Side-chain substitutions in a minibinder against a Planctomycetaceae carboxypeptidase regulatory-like domain

The binder covers a surface of β-strands and flanking loops on the carboxypeptidase regulatory-like domain-containing protein of a Planctomycetaceae bacterium. Nonpolar side chains lie there among threonines and a few charged residues.

The target sequence is MRTLRFLSLTLLTLSLGGCGGGPNDSVTVAPVSGVVKLDGSPLPDAVITFYPEKGPTGIGMGDSSGAFIVKTNGQKGAPVGKCKVTVVAANQAGEVPEMDGNEAEYAKKTRLNAKYSSPETTDLIIDVTAEGNQNLQLDLDT

The starting design, a helical minibinder of 85 residues, is DSDEERRYLRRQKRKVERVLREFLRKARGNKKLRRELKKFIKRIRSVKDEQELALLVFRWRRYFRKQRAKFYEESYKKIWKIVMD

A model of the two together, with the target as the first chain:
């Protein structure tokens, strides 16, 4: 009875030594989180994308307070290194919302500067450190 | 790596579609709700990157919350977990 339990632990230990070479071993990510604001007010329902020079992009989904946490291919964190950062809000993406009596409210939500929508035009540059960048403040302009 | 990104996106799209098809089955007898769900399932298939998927999830949530559709809260929790797991 005891030997079977210890054999299971031994197999787990060997797996750690031999099978740890997944994609995460070759790609370094670090914790990244923050808040997105537009003209000093929280920007809700924003998609924040971290474009590293090489490797996969990091994605954050902002909540109603503008708070976000970045993940890269399902792993918490953004790629370490220099990242160009884009911000797109659902109402700013050019999609036509279902319109009813709220047209004036949605018109105000189209005020995010278009430069933030592409890695080719954004001026948001974040150097993701190995320790991470938690409590980022993304202060955006119209 | 772009290959890893494409594989990851494909997995995520399949998982989200599965949740929407479960929702579609629960919506049997609700012609309007089923029609709208089929639109989102079709749109998911044309998503090219995670940014589009995230934007689509936000629109899906806003649409069905505004419509007060049954079962949307449970399905949204599952989809949120898939996208931001």
């Amino acid at each position: 009875m005891r030997t079977l339990r210890f054999l299971s632990l031994t197999l787990l230990t060997l797996s750690l030594g031999g099978c740890g070479g997944g994609p995460n071993d070759s790609v370094t990510v670090a914790p990244v989180s923050g808040v997105v604001k537009l003209d000093g007010s929280p920007l809700p329902d924003a998609v924040i994308t971290f474009y590293p020079e090489k490797g996969p992009t990091g994605i954050g989904m902002g909540d109603s307070s503008g708070a976000f946490i970045v993940k890269t291919n399902g792993q918490k964190g953004a790629p370490v290194g220099k990242c160009k950062v884009t911000v797109v809000a659902a109402n700013q993406a050019g999609e036509v919302p279902e319109m009813d009596g709220n047209e004036a409210e949605y018109a105000k939500k189209t005020r995010l500067n278009a430069k933030y929508s592409s890695p080719e035009t954004t001026d948001l540059i974040i150097d993701v450190t190995a320790e991470g960048n938690q409590n980022l403040q993304l202060d955006l302009d119209t | 790596d772009s290959d890893e990104e494409r594989r990851y996106l494909r997995r995520q799209k399949r998982k989200v579609e599965r949740v929407l098809r479960e929702f579609l089955r629960k919506a049997r007898g609700n012609k309007k709700l089923r029609r709208e769900l089929k639109k989102f399932i079709k749109r998911i298939r044309s998503v090219k990157d995670e940014q589009e998927l995230a934007l689509l999830v936000f629109r899906w949530r806003r649409y069905f919350r505004k419509q007060r559709a049954k079962f949307y809260e449970e399905s949204y929790k599952k989809i949120w977990k898939i996208v931001m797991d």

All structures and changes in binding described here come from computation, not measurement. Each design is made from, and compared with, the best one so far, called the template. Substitutions always refer to the binder.

1. A54N replaces an alanine in helix 3 that rests against target V47 and M61. Next to the template, this design is predicted to bind far worse. No reliable pose emerges, so the new contacts are unknown. A larger, polar amide probably fits poorly against two nonpolar side chains, and the alanine stays.

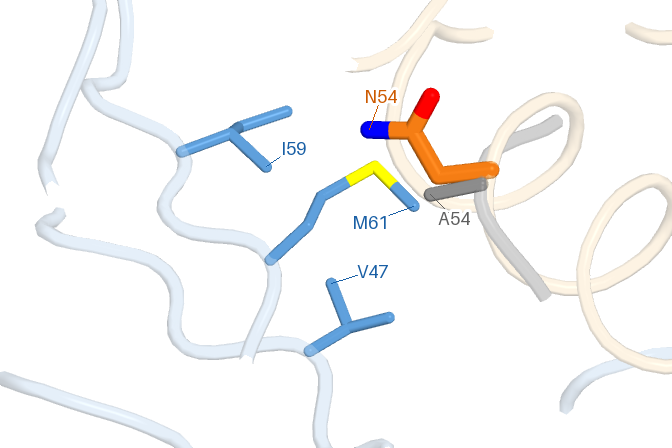
A54N beside target V47, I59 and M61, with the old side chain gray, the new one orange and target residues blue, as in all close-ups. In every panel, a dashed line is a polar contact in that particular model; the text counts only contacts that most of the models share.

2. D1M, L55F and W80K are made together. Binder D1 grazes target G55 and P56, L55 in helix 3 lies against target V47, V88 and A90, and W80 in helix 4 has no stable contact. The combination is computed to stabilize binding and becomes the template. F55 keeps the leucine's partners and adds target A89 and Y106, while M1 and K80 make no lasting contact. The pose shifts, bringing binder E36 and K39 to the target loop around M99. Broader nonpolar contact may help, but no single substitution can be credited.

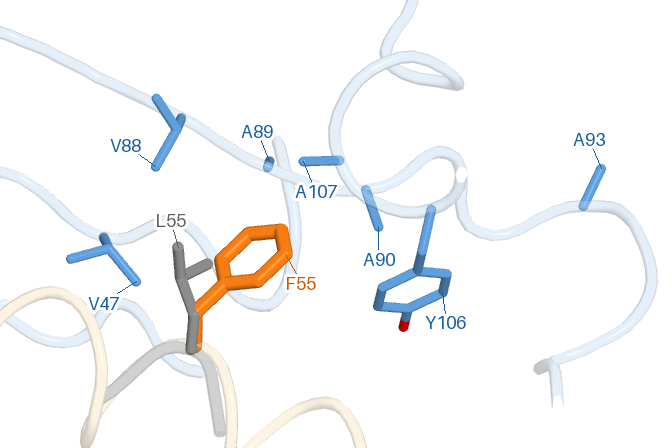
L55F with target V47, V88, A89, A90 and Y106.

3. F58L removes a helix 3 ring that lies across target D45, V47 and M61. The predicted result is much weaker binding. Leucine touches target D45, M61 and A90 but loses V47, suggesting that the broad ring is needed to span this patch. The phenylalanine is retained.

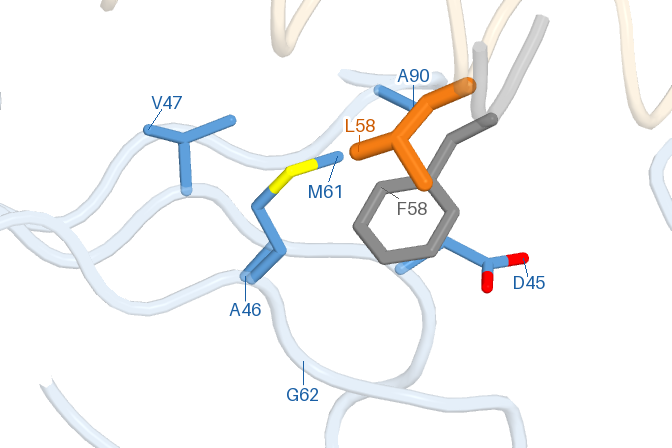
F58L with target D45, V47, M61 and A90.

4. Q51E, R62V and Y63M all alter helix 3. Q51 hydrogen-bonds to target T49 and Y51, R62 to target Y106 and the backbone of N91 and Q92, and Y63 rests on target V96 and E98. Modelled binding falls far below the template's, and the design is dropped. In a shifted pose, E51 keeps the bond to T49, V62 touches only Y106, and M63 moves to target M99 and N102. Lost hydrogen bonds may contribute, though this design cannot apportion the cost.

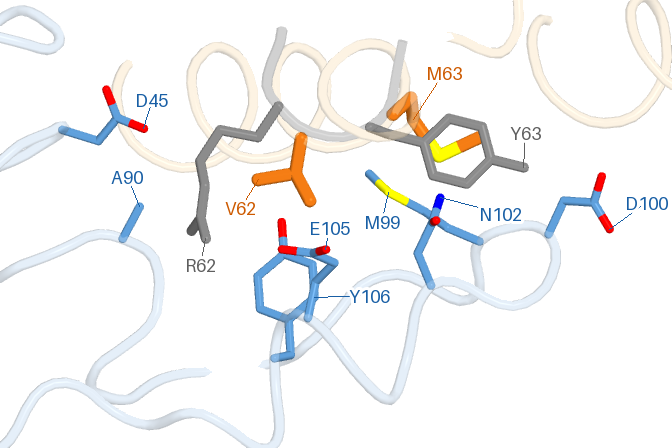
R62V and Y63M with target A90, M99, N102 and Y106.

5. Y63M alone replaces the tyrosine that lies on target V96 and E98. The prediction is strong destabilization of binding, so the template stands. Methionine exchanges both partners for target M99. This substitution could by itself account for the previous result, perhaps because a flexible chain cannot fill the space of an aromatic ring.

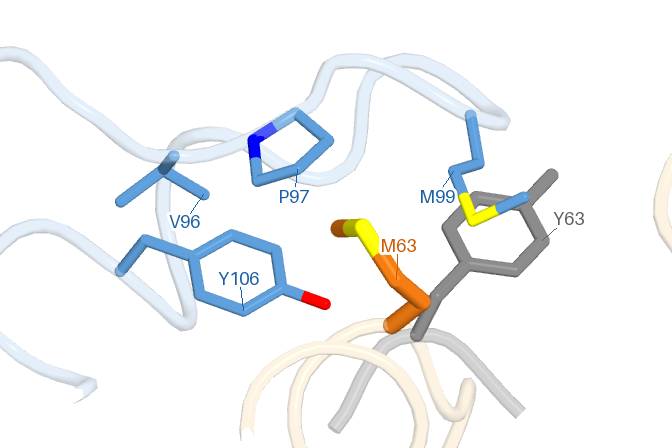
Y63M near target V96, P97, M99 and Y106, with the old binder laid onto the new pose.

6. R59L replaces a helix 3 arginine that forms a salt bridge with target E103, hydrogen-bonds to the backbone of E98, and touches M99 and Y106. The design is expected to bind more weakly, and the arginine stays. Leucine reaches target P97, E103 and Y106 but can make neither polar interaction. This acidic stretch appears to suit a long, positively charged donor.

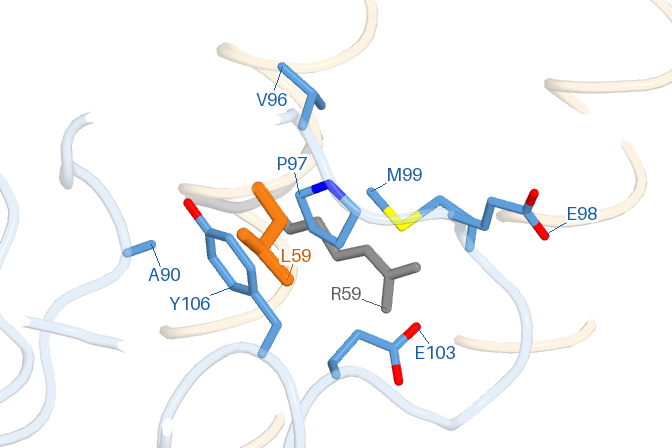
R59L with target P97, E98, M99, E103 and Y106.

7. F55L restores the original leucine where phenylalanine contacts target V47, V88, A89, A90 and Y106. The design is predicted to bind about as well as the template, which keeps F55. Leucine holds only V47 and V88, but the pose shifts and binder F58 and R59 pick up target A90, possibly compensating. The ring alone therefore does not seem to explain the gain in design 2.

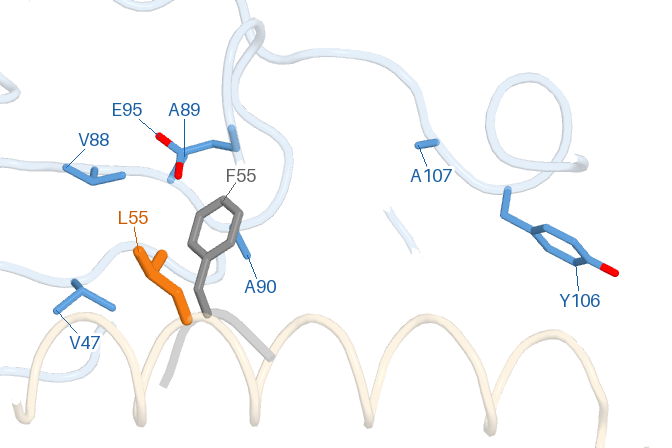
F55L with target V47, V88, A89, A90 and Y106.

8. F71V changes a binder loop residue that has no stable contact with the target. The computed effect on binding is destabilizing, and the substitution is not kept. Valine makes no contact either, so any effect is presumably indirect. The ring may support the binder's own fold.

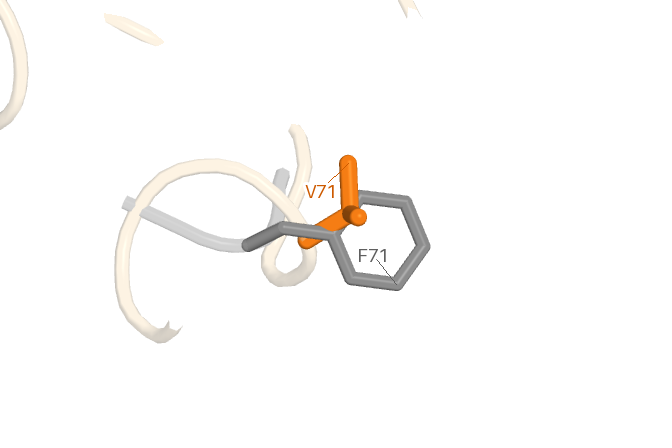
F71V, with no target residue near enough to be drawn.

9. Y8H replaces a helix 1 tyrosine lying against target N73 and G74. Predicted binding is essentially unchanged, and the template stands. Histidine keeps N73 and hydrogen-bonds to target K71, while the salt bridge from binder R61 to target D45 disappears. Either polar ring seems acceptable at this site.

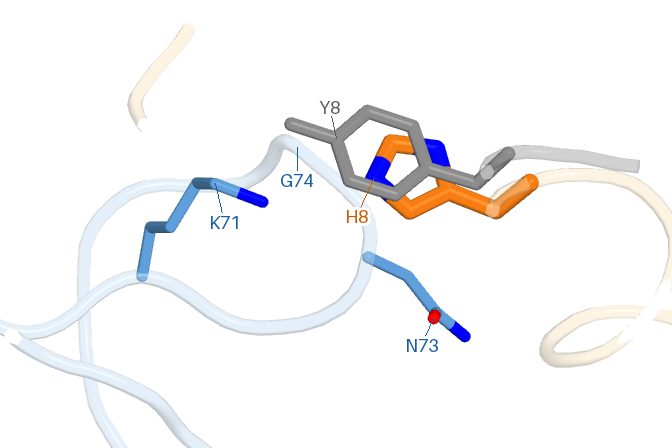
Y8H with target K71, N73 and G74.

10. L56F enlarges a helix 3 leucine that touches target M99. Relative to the template, predicted binding is far worse, and leucine is retained. The ring only brushes M99, and the pose shifts so that binder E52 and F55 meet that methionine instead. The added bulk probably cannot be accommodated in the original arrangement.

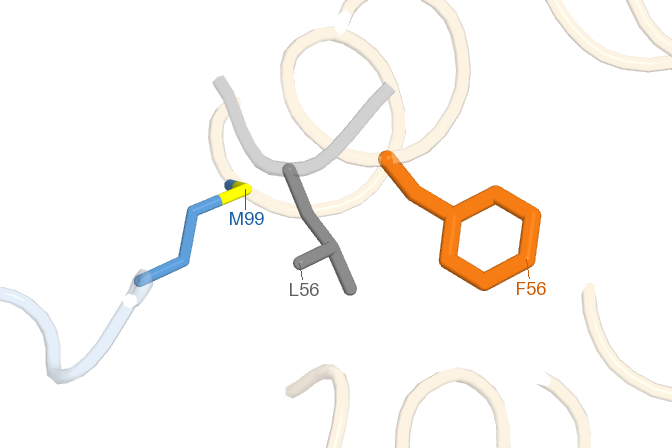
L56F with target M99.

11. K66H replaces a helix 3 lysine that hydrogen-bonds to the backbone of target G94. The model indicates destabilized binding, so the lysine stays. Histidine rests on target V96 but loses the bond, plausibly because it is too short to reach.

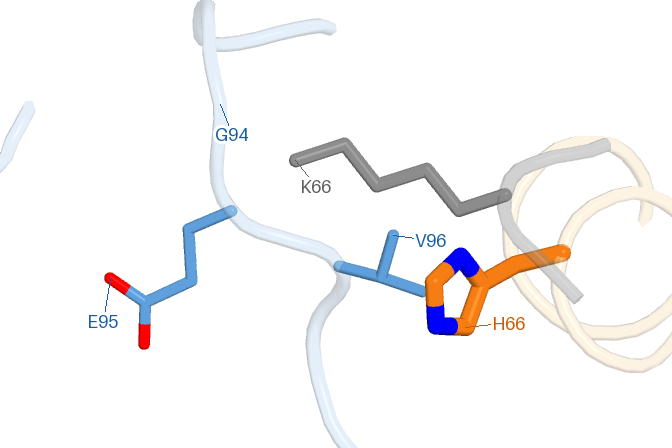
K66H with target G94, E95 and V96.

12. V83L lengthens a helix 4 side chain that contacts target M61. Better binding is expected, and this design becomes the template. Leucine has the same partner, and elsewhere binder Y8 and R59 gain hydrogen bonds to the backbone of target G74 and P97, respectively. The extra reach may let it sit more snugly against the methionine.

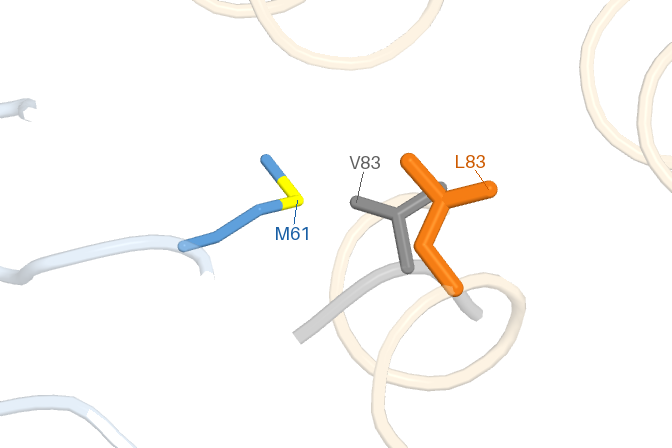
V83L with target M61.

13. E50M replaces a helix 3 glutamate that lies on target I59. The design is predicted to bind better than the template and succeeds it. Methionine also lies on I59, so the benefit probably comes from covering a hydrocarbon side chain without having to shed the water around a carboxylate.

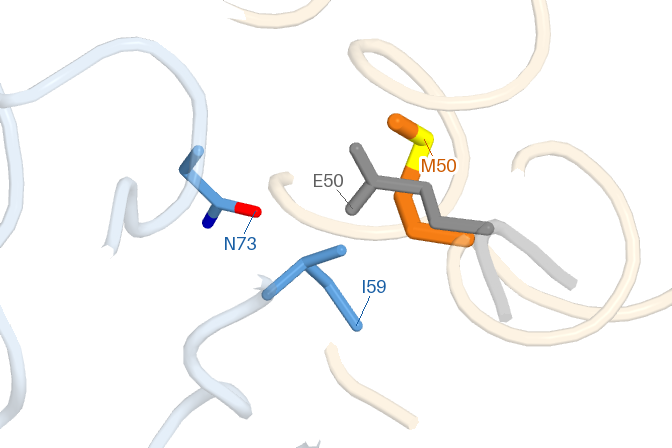
E50M with target I59 and N73.

14. L83M replaces the leucine now resting on target M61. The computed effect on binding is neutral, and leucine remains. Methionine preserves the contact, consistent with a site that favors a nonpolar chain longer than valine without requiring one shape.

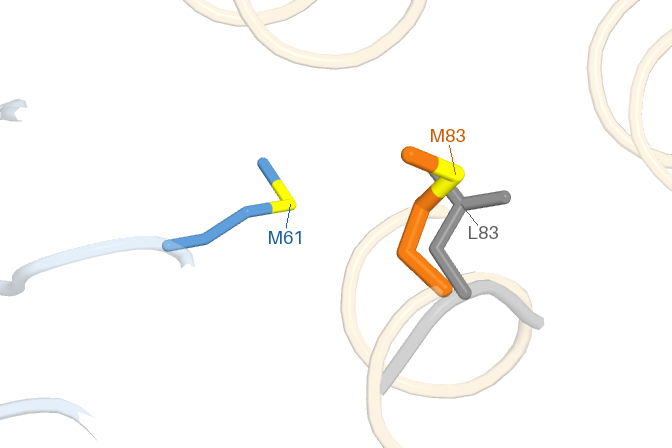
L83M with target M61.

15. Q51E alone puts a charge on the residue that hydrogen-bonds to target T49 and T86. No real change in binding is expected, and glutamine is kept. Glutamate holds both bonds and touches target V47. Threonine hydroxyls can donate to either an amide or a carboxylate, which may explain the tolerance.

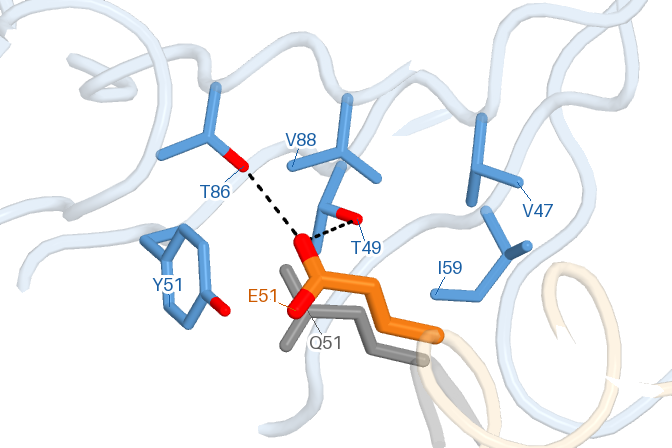
Q51E with target V47, T49, Y51 and T86.

16. R62V alone removes an arginine that, in this template, only skims target D45, A90, N91 and Y106. Modelled binding is worse than the template's, so the arginine stays. Valine just grazes A90. Such light contacts explain little, although the loss of positive charge near D45 or valine's poor helix propensity could contribute.

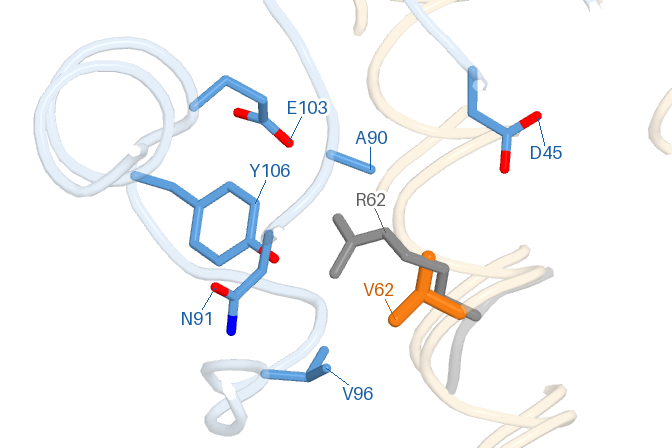
R62V with target D45, A90, N91 and Y106.

17. Q51E, F58L and F71V are combined. Q51 bonds to target T49 and T86, F58 covers target D45, V47 and M61, and binder F71 has no stable contact. Binding is computed to be strongly destabilized, and the template stands. E51 adds a bond to target Y51, L58 exchanges V47 for A46, and V71 remains out of contact. The earlier single substitutions point to the two lost rings, chiefly F58, as the probable cause.

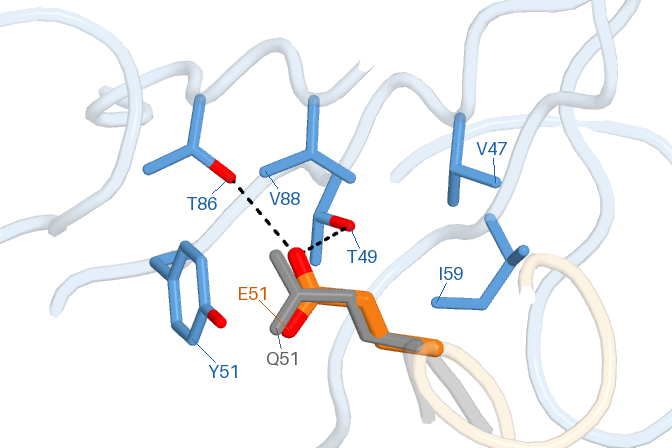
Q51E with target V47, T49, Y51 and T86.

18. K80P replaces a helix 4 lysine that in this template lies against target M61. The design is predicted to bind much more weakly, and lysine is retained. Proline hardly reaches M61. Lacking a backbone NH, it may also distort the helix that presents binder L83 and M84 to the same methionine.

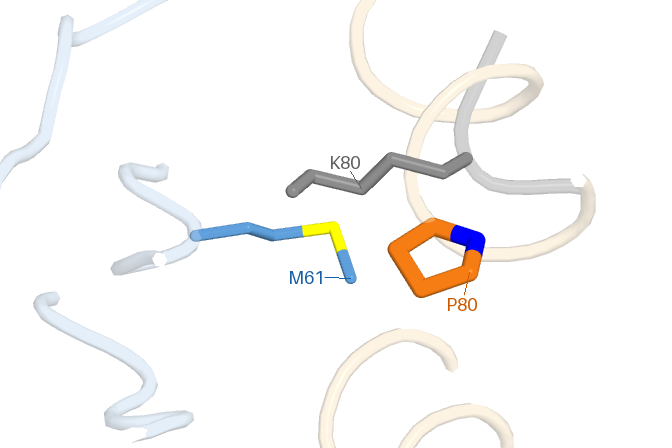
K80P with target M61.

19. Y63L replaces the tyrosine, which in this template has no stable target contact. The design is predicted to bind worse than the template and is set aside. Leucine touches target V96, E98 and M99, so the contacts do not explain the loss. Since methionine also fares poorly here, the ring may help shape the binder or position it beside this loop.

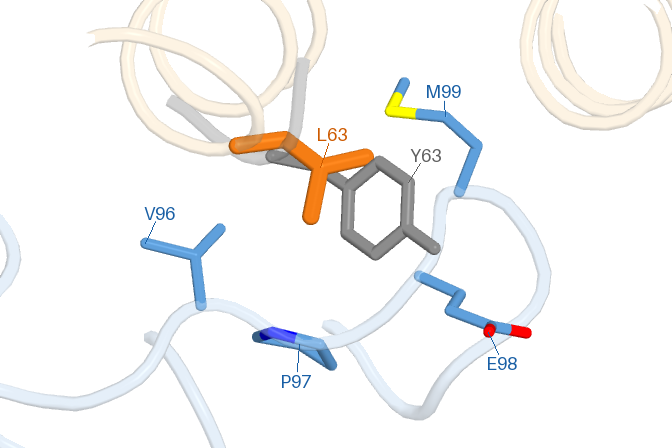
Y63L with target V96, E98 and M99.

The best design overall is design 13, which carries D1M, E50M, L55F, W80K and V83L. It has a confidently modelled interface and is predicted to bind far better than the starting design.

Its sequence is MSDEERRYLRRQKRKVERVLREFLRKARGNKKLRRELKKFIKRIRSVKDMQELAFLVFRWRRYFRKQRAKFYEESYKKIKKILMD

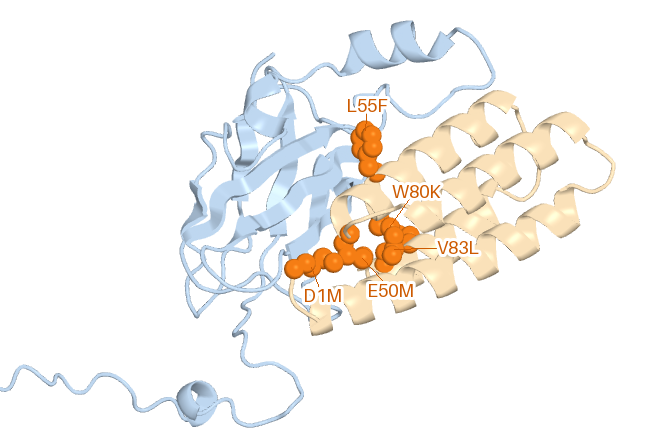
The whole final complex, with the target pale blue, the binder pale orange and side chains that differ from the start as orange spheres.

The predictions favor a binder that covers the nonpolar strand residues V47, I59, M61 and V88 of the target. On binder helix 3, this means a small alanine at 54, an aromatic ring at 58, methionine over glutamate at 50, and phenylalanine or leucine at 55. Helix 4 closes around target M61, preferably with leucine or methionine at 83. Among the binder's polar contacts, glutamine or glutamate at 51 serves target T49 and T86, and tyrosine or histidine at 8 serves target N73.

Toward the target's loop from N91 to E103, the predictions favor keeping the long basic side chains of binder R59, R62 and K66. They also favor the rings of binder Y63 and F71, although neither makes a stable contact in the final model. The changes they disfavor most are a larger polar residue at 54, leucine at 58, phenylalanine at 56, methionine at 63 and proline at 80.